# Side-chain swaps in a minibinder against SAUR24

A phenylalanine on a loop, with a histidine and a leucine a little farther along the chain, marked the site studied on the auxin-responsive protein SAUR24 from Arabidopsis thaliana. Facing it was a 64-residue minibinder with two helices.

Target sequence: MAFVRSLLGAKKILSRSTGAGSAAPKGFLAVYVGESQKKRYLVPVSYLNQPSFQALLSKSEEEFGFDHPMGGLTIPCPEDTFINVTSRLQ

Starting binder: PPPKTVEEVPEPRELRELIAELYEMLRRGAGDREKVERILKAIRYFERYLDNMIRRDERRRAAS

Here is the predicted structure of the unmutated complex.
């Protein structure tokens, strides 16, 4: 269960929103991650109360405030860093 | 290269629902001060984000 859920869930979330106009499922938040090529990720709302995810939000607020360059919530960290941090939040 | 297609932006209704979920989480975690502080921080962040989105929509309409 853990292998299939973590692999399929993460990969499905990471690649699901490459196109325009997709709404996030209920209970999830869409975020844009990357330093040059932004990728859209879906994260559970519960991540918002996790300390390590809060640190990513703080970096986003410091860099962009509340006026994100793409209109969506943008986190200015390397994609690898984001995946590493979020993989620990289950 | 990053896509040049329309970027997905949550609607104000979706952000209000997110904030409501955060208040529900706040109620459930009331006995844990650190969780309460983190949830309140998230609520404050998304309330400002929502306000910014509404102001941008108002400016966009006024400019057309």
């Amino acid at each position: 269960m853990a292998f299939v859920r973590s692999l399929l869930g993460a990969k499905k979330i990471l690649s699901r929103s490459t196109g325009a106009g997709s709404a996030a499922p209920k209970g999830f938040l869409a975020v844009y991650v990357g330093e040059s090529q932004k990728k859209r990720y879906l994260v559970p709302v519960s991540y918002l109360n996790q300390p390590s995810f809060q640190a990513l939000l703080s970096k986003s607020e410091e860099e962009f405030g509340f006026d994100h360059p793409m209109g969506g919530l943008t986190i200015p960290c390397p994609e690898d860093t984001f995946i590493n941090v979020t993989s620990r939040l289950q | 290269p990053p896509p040049k297609t329309v970027e997905e932006v949550p609607e104000p209704r979706e952000l209000r629902e997110l904030i409501a979920e955060l208040y529900e989480m706040l109620r459930r975690g009331a006995g844990d001060r650190e969780k309460v502080e983190r949830i309140l921080k998230a609520i404050r962040y998304f309330e400002r984000y929502l306000d910014n989105m509404i102001r941008r929509d108002e400016r966009r309409r006024a400019a057309s």

At the start, the binder's second helix met target Phe66, His68 and Leu73, while its first helix lay against target Val45. Each variant was made from the best design so far, called the parent, and compared with it. All structures and outcomes here were predicted by a model, and none was tested experimentally.

## 1. p.Val6Ile + p.Ile39Thr + p.Tyr45Arg

Where p.Val6Ile + p.Ile39Thr + p.Tyr45Arg was made, the binder's predicted affinity slipped. In the parent, binder Tyr45 lay against target Glu61, Phe66 and Leu73 and hydrogen-bonded to His68. Binder Ile39 touched target Asn49, while Val6 had no lasting partner. The variant could not be placed reliably on the target, and no single swap could be blamed. The parent was kept.

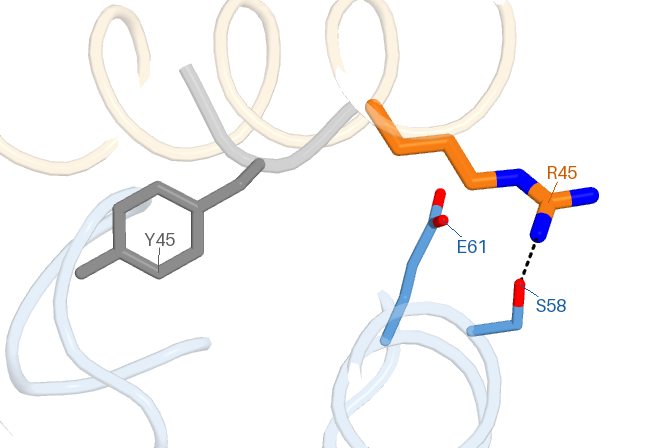
Overlay of the old binder on the new pose at p.Tyr45Arg, with the old side chain gray, the new one orange and target Ser58 and Glu61 blue. Each close-up shows one of several predicted models, with close polar atoms joined by dashes; only those that persist from model to model count as bonds in the text.

## 2. p.Lys35Ala + p.Phe46Met + p.Tyr49Phe

For p.Lys35Ala + p.Phe46Met + p.Tyr49Phe, the computed binding verdict was unfavorable. Binder Phe46 had rested among target Leu29, Leu48 and Leu73, and binder Lys35 had grazed Asn49. Binder Tyr49 had met target His68 and Leu73 and hydrogen-bonded to the backbone of Gly71 and Leu73. Losing a ring at 46 or a hydroxyl at 49 may have mattered, but the new pose was uncertain. The parent stayed.

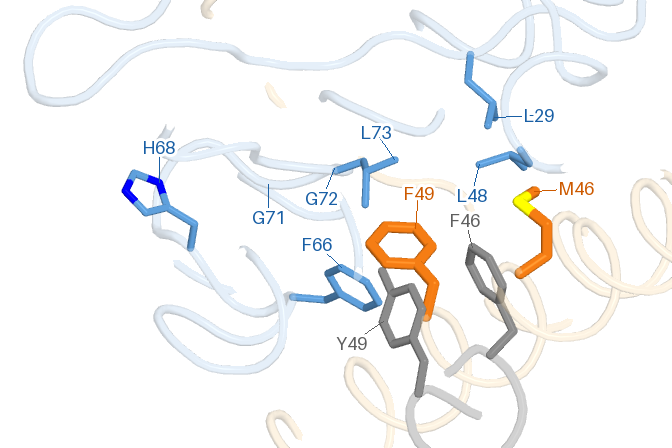
The p.Tyr49Phe and p.Phe46Met swaps, with target residues including Leu29, Leu48, His68 and Leu73.

## 3. p.Glu14Val

With p.Glu14Val, modelled binding suffered. Glu14, in the binder's first helix, had only brushed target Ala23, and no dependable pose emerged for valine, so contacts did not explain the loss. Valine branches close to the backbone and generally suits helices less well than glutamate, which offered one possible cause. The swap was dropped.

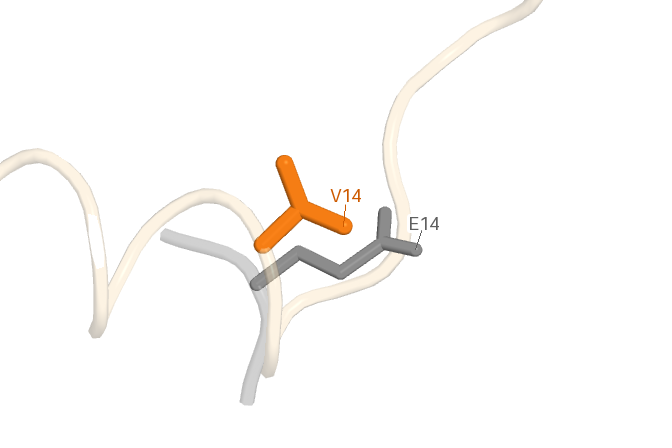
Overlay of the old binder on the new pose at p.Glu14Val, with no target residue near enough to draw.

## 4. p.Glu7Asp + p.Leu18Ile + p.Tyr49His

After p.Glu7Asp + p.Leu18Ile + p.Tyr49His, the expected affinity was about the same. Binder Glu7 had no stable contact, Leu18 had leaned on target Val45, and Tyr49 had engaged the target loop around His68. Isoleucine preserved hydrophobic bulk and histidine offered a ring capable of hydrogen bonding, although no trustworthy pose showed them filling the old roles. The parent was retained.

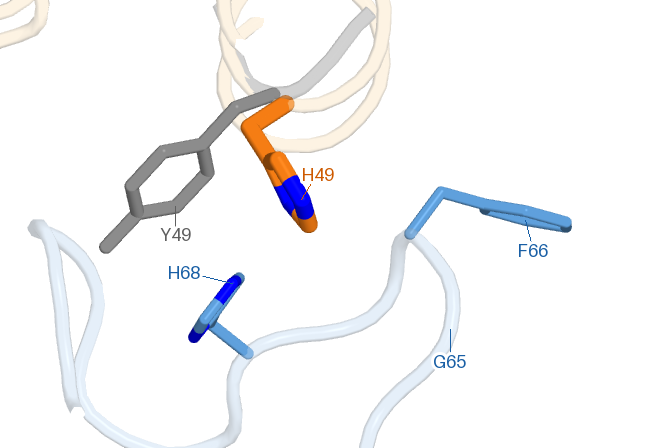
Overlay of the old binder on the new pose at p.Tyr49His, beside target Gly65, Phe66 and His68.

## 5. p.Val6Trp + p.Lys41His + p.Tyr45Leu

Placing p.Val6Trp + p.Lys41His + p.Tyr45Leu in the binder weakened predicted binding. Binder Val6 had no regular partner, and Lys41 had just reached target Gln54. A leucine side chain at binder position 45 could not reproduce tyrosine's hydrogen bond to target His68 or its flat face against Phe66. With several swaps and an unresolved pose, however, the cause remained open. None was carried forward.

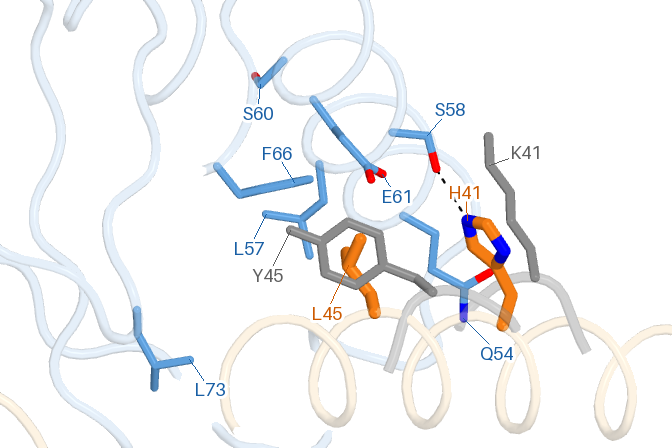
The p.Tyr45Leu and p.Lys41His swaps, with target residues including Gln54, Glu61, Phe66 and Leu73.

## 6. p.Glu8Asp

Relative to the parent, p.Glu8Asp made computed binding deteriorate. Glu8, in the binder's opening loop, had touched target Ser22, made a backbone hydrogen bond to Tyr32 and formed a salt bridge with Arg40. Aspartate kept the charge on a chain one carbon shorter, so it may have reached Arg40 less easily, though its position was uncertain. The parent stood.

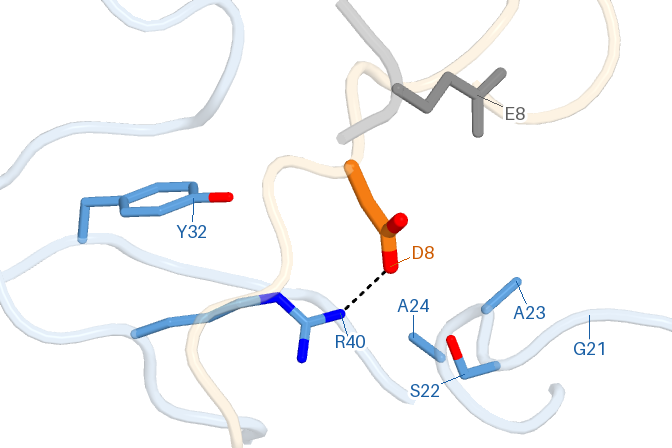
The p.Glu8Asp swap, with target residues including Ser22, Tyr32 and Arg40.

## 7. p.Pro3Asn + p.Glu8Thr + p.Glu17Gln

Where p.Pro3Asn + p.Glu8Thr + p.Glu17Gln was introduced, modelled affinity fell. Binder Pro3 had made no lasting contact, and Glu17 had skimmed target Lys26. Threonine at binder position 8 lacked the charge needed for the salt bridge to target Arg40. That was a plausible cost, but the swap was not isolated and the new contacts could not be assigned. The variant was set aside.

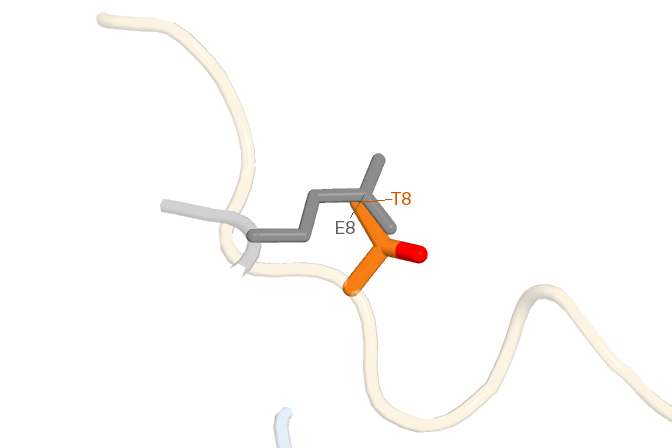
Overlay of the old binder on the new pose at p.Glu8Thr, with no target residue within drawing distance.

## 8. p.Glu8Asp + p.Phe46Met + p.Tyr49Val

For p.Glu8Asp + p.Phe46Met + p.Tyr49Val, the predicted binding verdict was roughly neutral. These swaps shortened the binder's partner for target Arg40 and removed the rings beside target Leu29, Leu48, His68 and Leu73. No reliable pose emerged, and the old contacts did not explain the tolerance, especially as p.Glu8Asp alone had fared worse. The effects of swaps apparently depended on their company. The parent was unchanged.

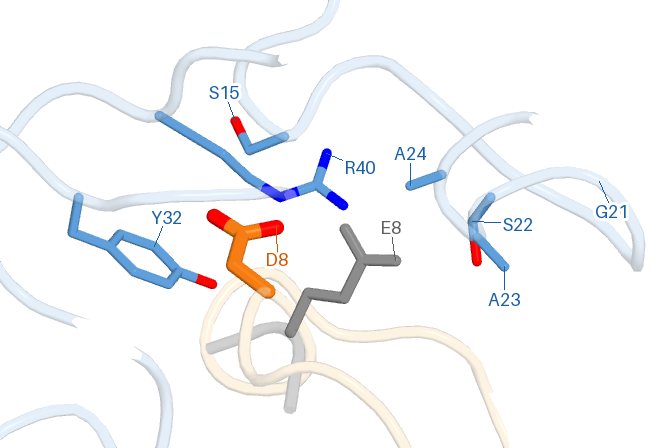
The p.Glu8Asp swap, with target residues including Ser15, Ser22, Tyr32 and Arg40.

## 9. p.Pro1Tyr

With p.Pro1Tyr, computed binding suffered. The proline at the binder's amino terminus had no persistent contact with the target, and the variant bearing the larger aromatic residue could not be positioned with confidence. Contacts offered no explanation, and the starting design remained the parent.

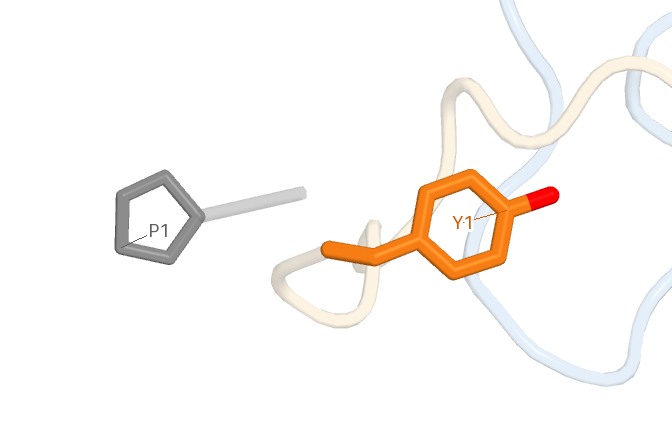
Overlay of the old binder on the new pose at p.Pro1Tyr, with no target residue close enough to show.

## 10. p.Glu17Ser + p.Leu18Val + p.Asn52Val

After p.Glu17Ser + p.Leu18Val + p.Asn52Val, the predicted affinity was higher. Binder Val18 met both target Leu29 and Val45, where leucine had met only Val45. Binder Val52 stayed against target Phe66 but gave up asparagine's hydrogen bond to that residue's backbone, and Ser17 lost the faint contact with target Lys26.

The binder also shifted. Its Glu8 and Tyr49 lost their hydrogen bonds to target Tyr32 and Gly71, respectively, and its Val9 left Gly71. A better hydrophobic fit may have outweighed these losses, though no swap could be credited alone. This variant became the parent.

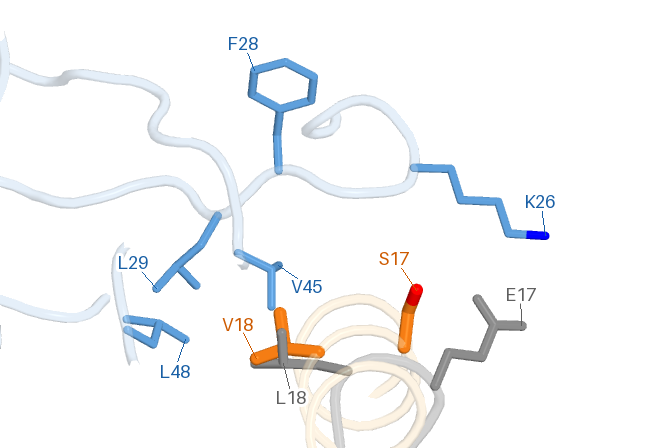
The p.Leu18Val and p.Glu17Ser swaps, with target Lys26, Phe28, Leu29, Val45 and Leu48.

## 11. p.Arg38Val

Placing p.Arg38Val in the binder greatly weakened modelled binding. Arg38, in the binder's second helix, had stretched along target Asn49 and Pro51 and made a backbone hydrogen bond to Gln54. The variant had no dependable pose. Valine was probably too short to cover the same surface, although the lost charge or poorer helix formation could also have contributed. Arginine was kept.

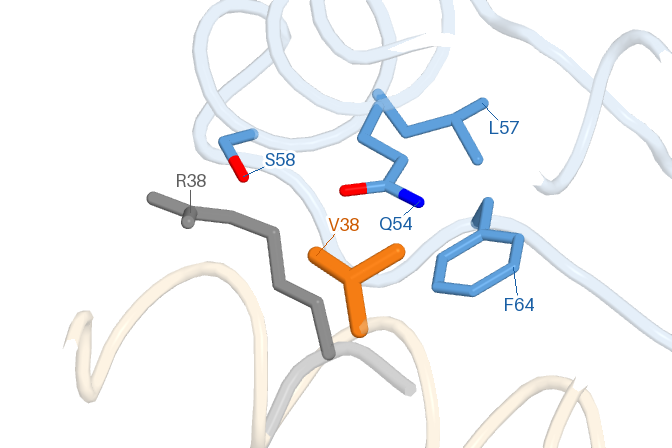
Overlay of the old binder on the new pose at p.Arg38Val, with target Gln54, Leu57, Ser58 and Phe64.

## 12. p.Glu11Tyr + p.Arg38Trp + p.Tyr49Phe

Relative to the parent, p.Glu11Tyr + p.Arg38Trp + p.Tyr49Phe made predicted binding deteriorate sharply. Binder Glu11 had touched target Gly71, while Tyr49 had covered target His68, Gly72 and Leu73 and hydrogen-bonded to the Leu73 backbone. The swaps removed that tyrosine's hydroxyl and replaced the flexible Arg38 with a rigid ring system. The result fitted a preference for arginine beside target Asn49 and Pro51, but the pose was unresolved and the causes inseparable. The parent stayed.

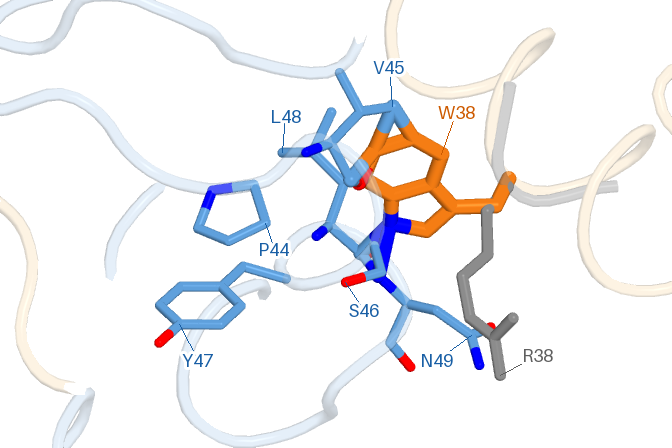
Overlay of the old binder on the new pose at p.Arg38Trp, with target residues Pro44 through Asn49.

## 13. p.Glu21His + p.Tyr45Val + p.Arg56Leu

Where p.Glu21His + p.Tyr45Val + p.Arg56Leu was made, expected affinity dropped steeply. Binder Glu21 had rested on target Val45, Tyr45 had spanned target Glu61, Phe66, His68 and Leu73, and Arg56 had formed a salt bridge with target Asp67. Valine and leucine lacked the reach and polar groups of the residues they replaced, a possible cost that no reliable pose was available to confirm. These swaps were discarded.

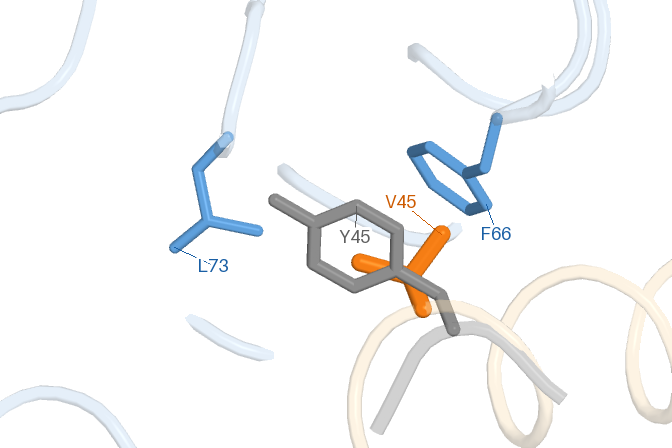
Overlay of the old binder on the new pose at p.Tyr45Val, with target Phe66 and Leu73.

## 14. p.Tyr45Arg

For p.Tyr45Arg alone, the computed binding verdict was favorable. Binder Arg45 gave up tyrosine's contacts with target Phe66, His68 and Leu73. It lay along target Leu57 and Glu61, hydrogen-bonded to Ser58 and formed a salt bridge with Glu61. As the pose moved, binder Phe46 reached target Leu57, binder Tyr49 traded its hydrogen bond to the Leu73 backbone for one to Glu61, and binder Met25 left target Asn49.

Arginine's hydrocarbon stem and charged tip seemed to suit this partly hydrophobic, partly acidic surface. The same swap had been part of a loss in variant 1, with different companions and a different parent. Here it was carried forward.

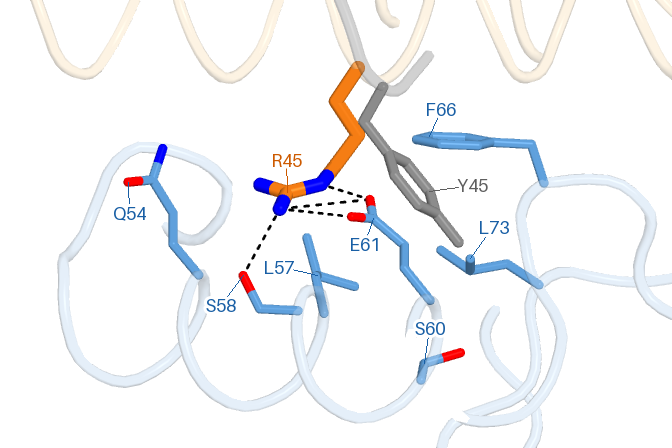
The p.Tyr45Arg swap, with target residues including Leu57, Ser58, Glu61 and Phe66.

## 15. p.Pro12Ile + p.Leu15Met + p.Arg45Tyr

With p.Pro12Ile + p.Leu15Met + p.Arg45Tyr, predicted binding improved greatly. Binder Tyr45 surrendered arginine's salt bridge and its bond to target Ser58, but hydrogen-bonded to the Leu57 backbone and lay against Leu57, Glu61 and Phe66. In the shifted pose, binder Arg48 took up a salt bridge with target Glu61, and binder Arg56 bonded to the Phe66 backbone. Binder Tyr49 switched its hydrogen bond from target Glu61 back to the Leu73 backbone.

As before, binder position 12 had no stable contact and position 15 only grazed target Leu29. Yet these were the only differences from variant 10, so the pair apparently helped indirectly, perhaps because removing proline altered the start of the first helix. This variant became the parent.

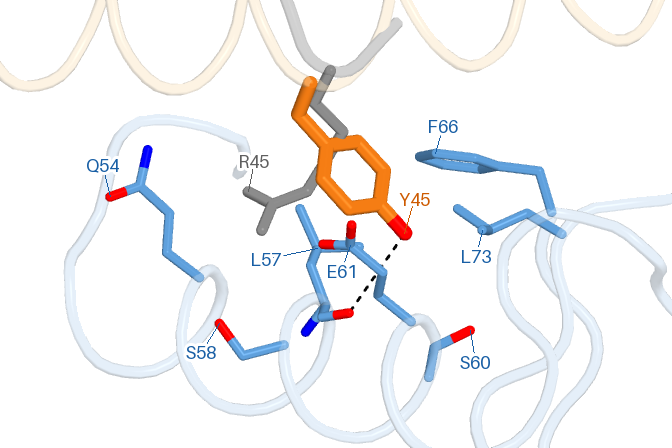
The p.Arg45Tyr swap, with target residues including Leu57, Glu61, Phe66 and Leu73.

## 16. p.Glu21Ile + p.Val52Asn + p.Ser64Gln

After p.Glu21Ile + p.Val52Asn + p.Ser64Gln, the modelled affinity was essentially the same. Binder position 21 still touched target Val45, position 52 still touched target Phe66, and position 64 remained without a steady partner. Binder Ala42 moved from target Leu48 to Asn49, and binder Met25 lost contact with Val45. Positions 21 and 52 seemed to accept polar or nonpolar side chains, unless opposing effects cancelled. The parent was retained.

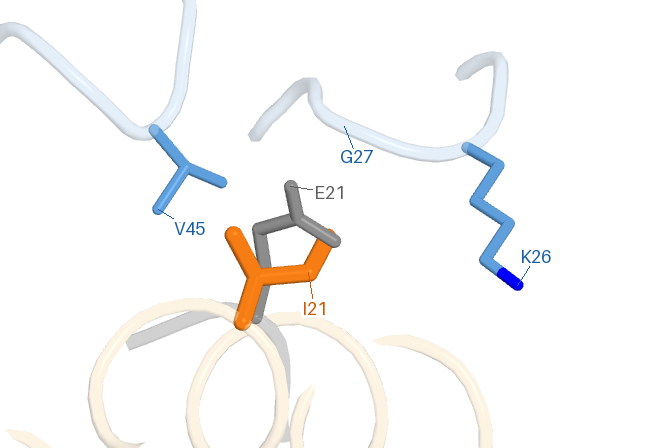
The p.Glu21Ile swap, with target Lys26, Gly27 and Val45.

## 17. p.Glu21Thr + p.Tyr45Arg + p.Tyr49Val

Placing p.Glu21Thr + p.Tyr45Arg + p.Tyr49Val in the binder severely weakened computed binding. Binder Glu21 had met target Val45, and the two tyrosines had together covered target Leu57, Glu61, Phe66, His68 and Leu73. No convincing pose remained. Since Arg45 had helped while Tyr49 was present, losing both rings together may have been the difficulty, although the parent also differed. None of the swaps was kept.

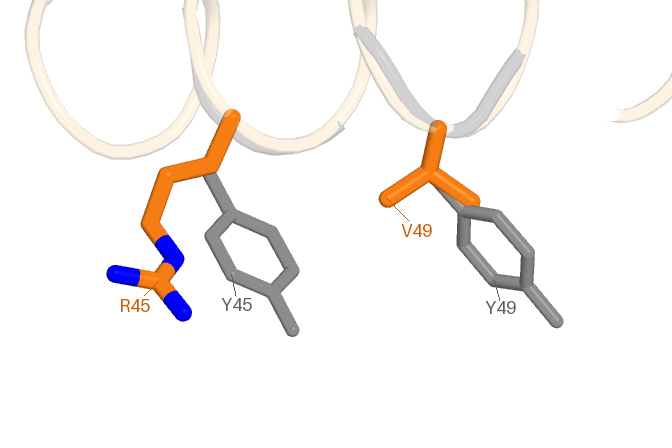
Overlay of the old binder on the new pose at p.Tyr45Arg and p.Tyr49Val, with no target residue near enough to draw.

## 18. p.Met25Leu + p.Tyr49Leu + p.Val52Leu

Relative to the parent, p.Met25Leu + p.Tyr49Leu + p.Val52Leu made predicted binding deteriorate greatly. Binder Leu25 preserved the contacts with target Val45 and Ser46, and Leu52 still met target Phe66. Binder Leu49, however, touched only target His68, losing Phe66, Leu73 and the hydrogen bond to the Leu73 backbone. Binder Arg56 also lost its bond to the Phe66 backbone.

New contacts from binder Glu11, Glu14 and Glu21 to target Gly71, Ala23 and Lys26, respectively, did not compensate. Position 49 was the likeliest cause, though it was not tested alone. The parent stood.

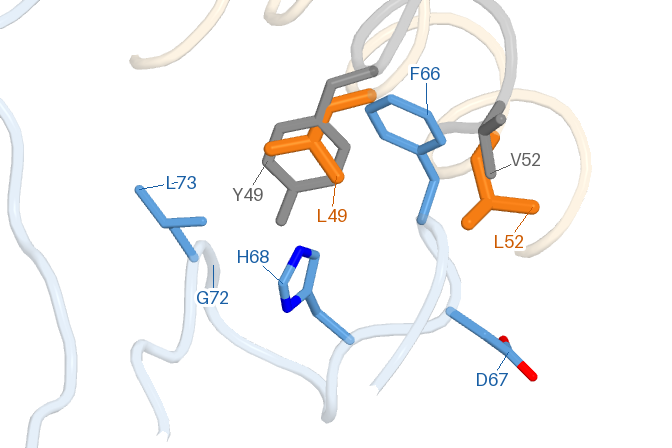
The p.Tyr49Leu and p.Val52Leu swaps, with target Phe66, Asp67, His68, Gly72 and Leu73.

## The resulting design and the target's preferences

Variant 15 was the best overall, with a confidently modelled interface and far better predicted binding than the start. It carried p.Pro12Ile + p.Leu15Met + p.Glu17Ser + p.Leu18Val + p.Asn52Val.

Final binder: PPPKTVEEVPEIREMRSVIAELYEMLRRGAGDREKVERILKAIRYFERYLDVMIRRDERRRAAS

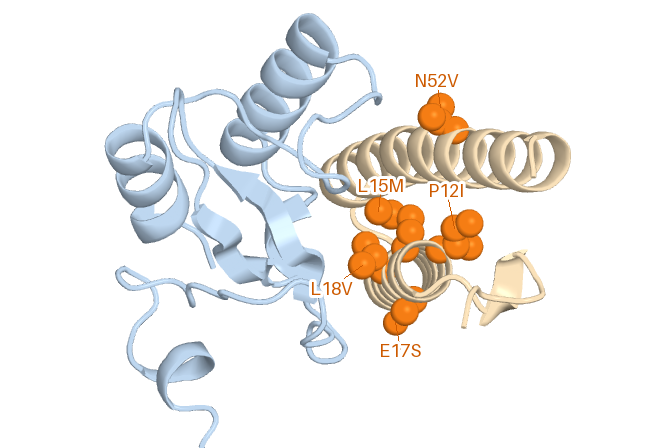
The whole final complex, with the target pale blue, the binder pale orange and the side chains that differ from the start as orange spheres.

The predictions favored hydrophobic cover for target Leu29, Val45 and Leu48, supplied by binder Val18, Leu22, Met25, Ala42 and Phe46. They also favored binder Ile12 and Met15 as a pair, despite their minimal contact with the target.

Around target Phe66, the preferred design used rings able to both pack and hydrogen-bond, with binder Tyr45 and Tyr49 reaching the backbone of target Leu57 and Leu73. Arginine was a useful alternative at binder position 45 in one setting. Long, basic binder side chains bordered this core: Arg38 along target Asn49 and Pro51, Arg48 at Glu61, and Arg56 at the Phe66 backbone. Binder positions 21 and 52 appeared more permissive.

The predictions argued most clearly against valine at binder position 38 and, in the starting design, against p.Glu14Val, p.Glu8Asp and p.Pro1Tyr as single swaps. They also generally disfavored aliphatic replacements for the binder's interface tyrosines, although that evidence came from combined swaps, and one variant of the starting design tolerated Val49.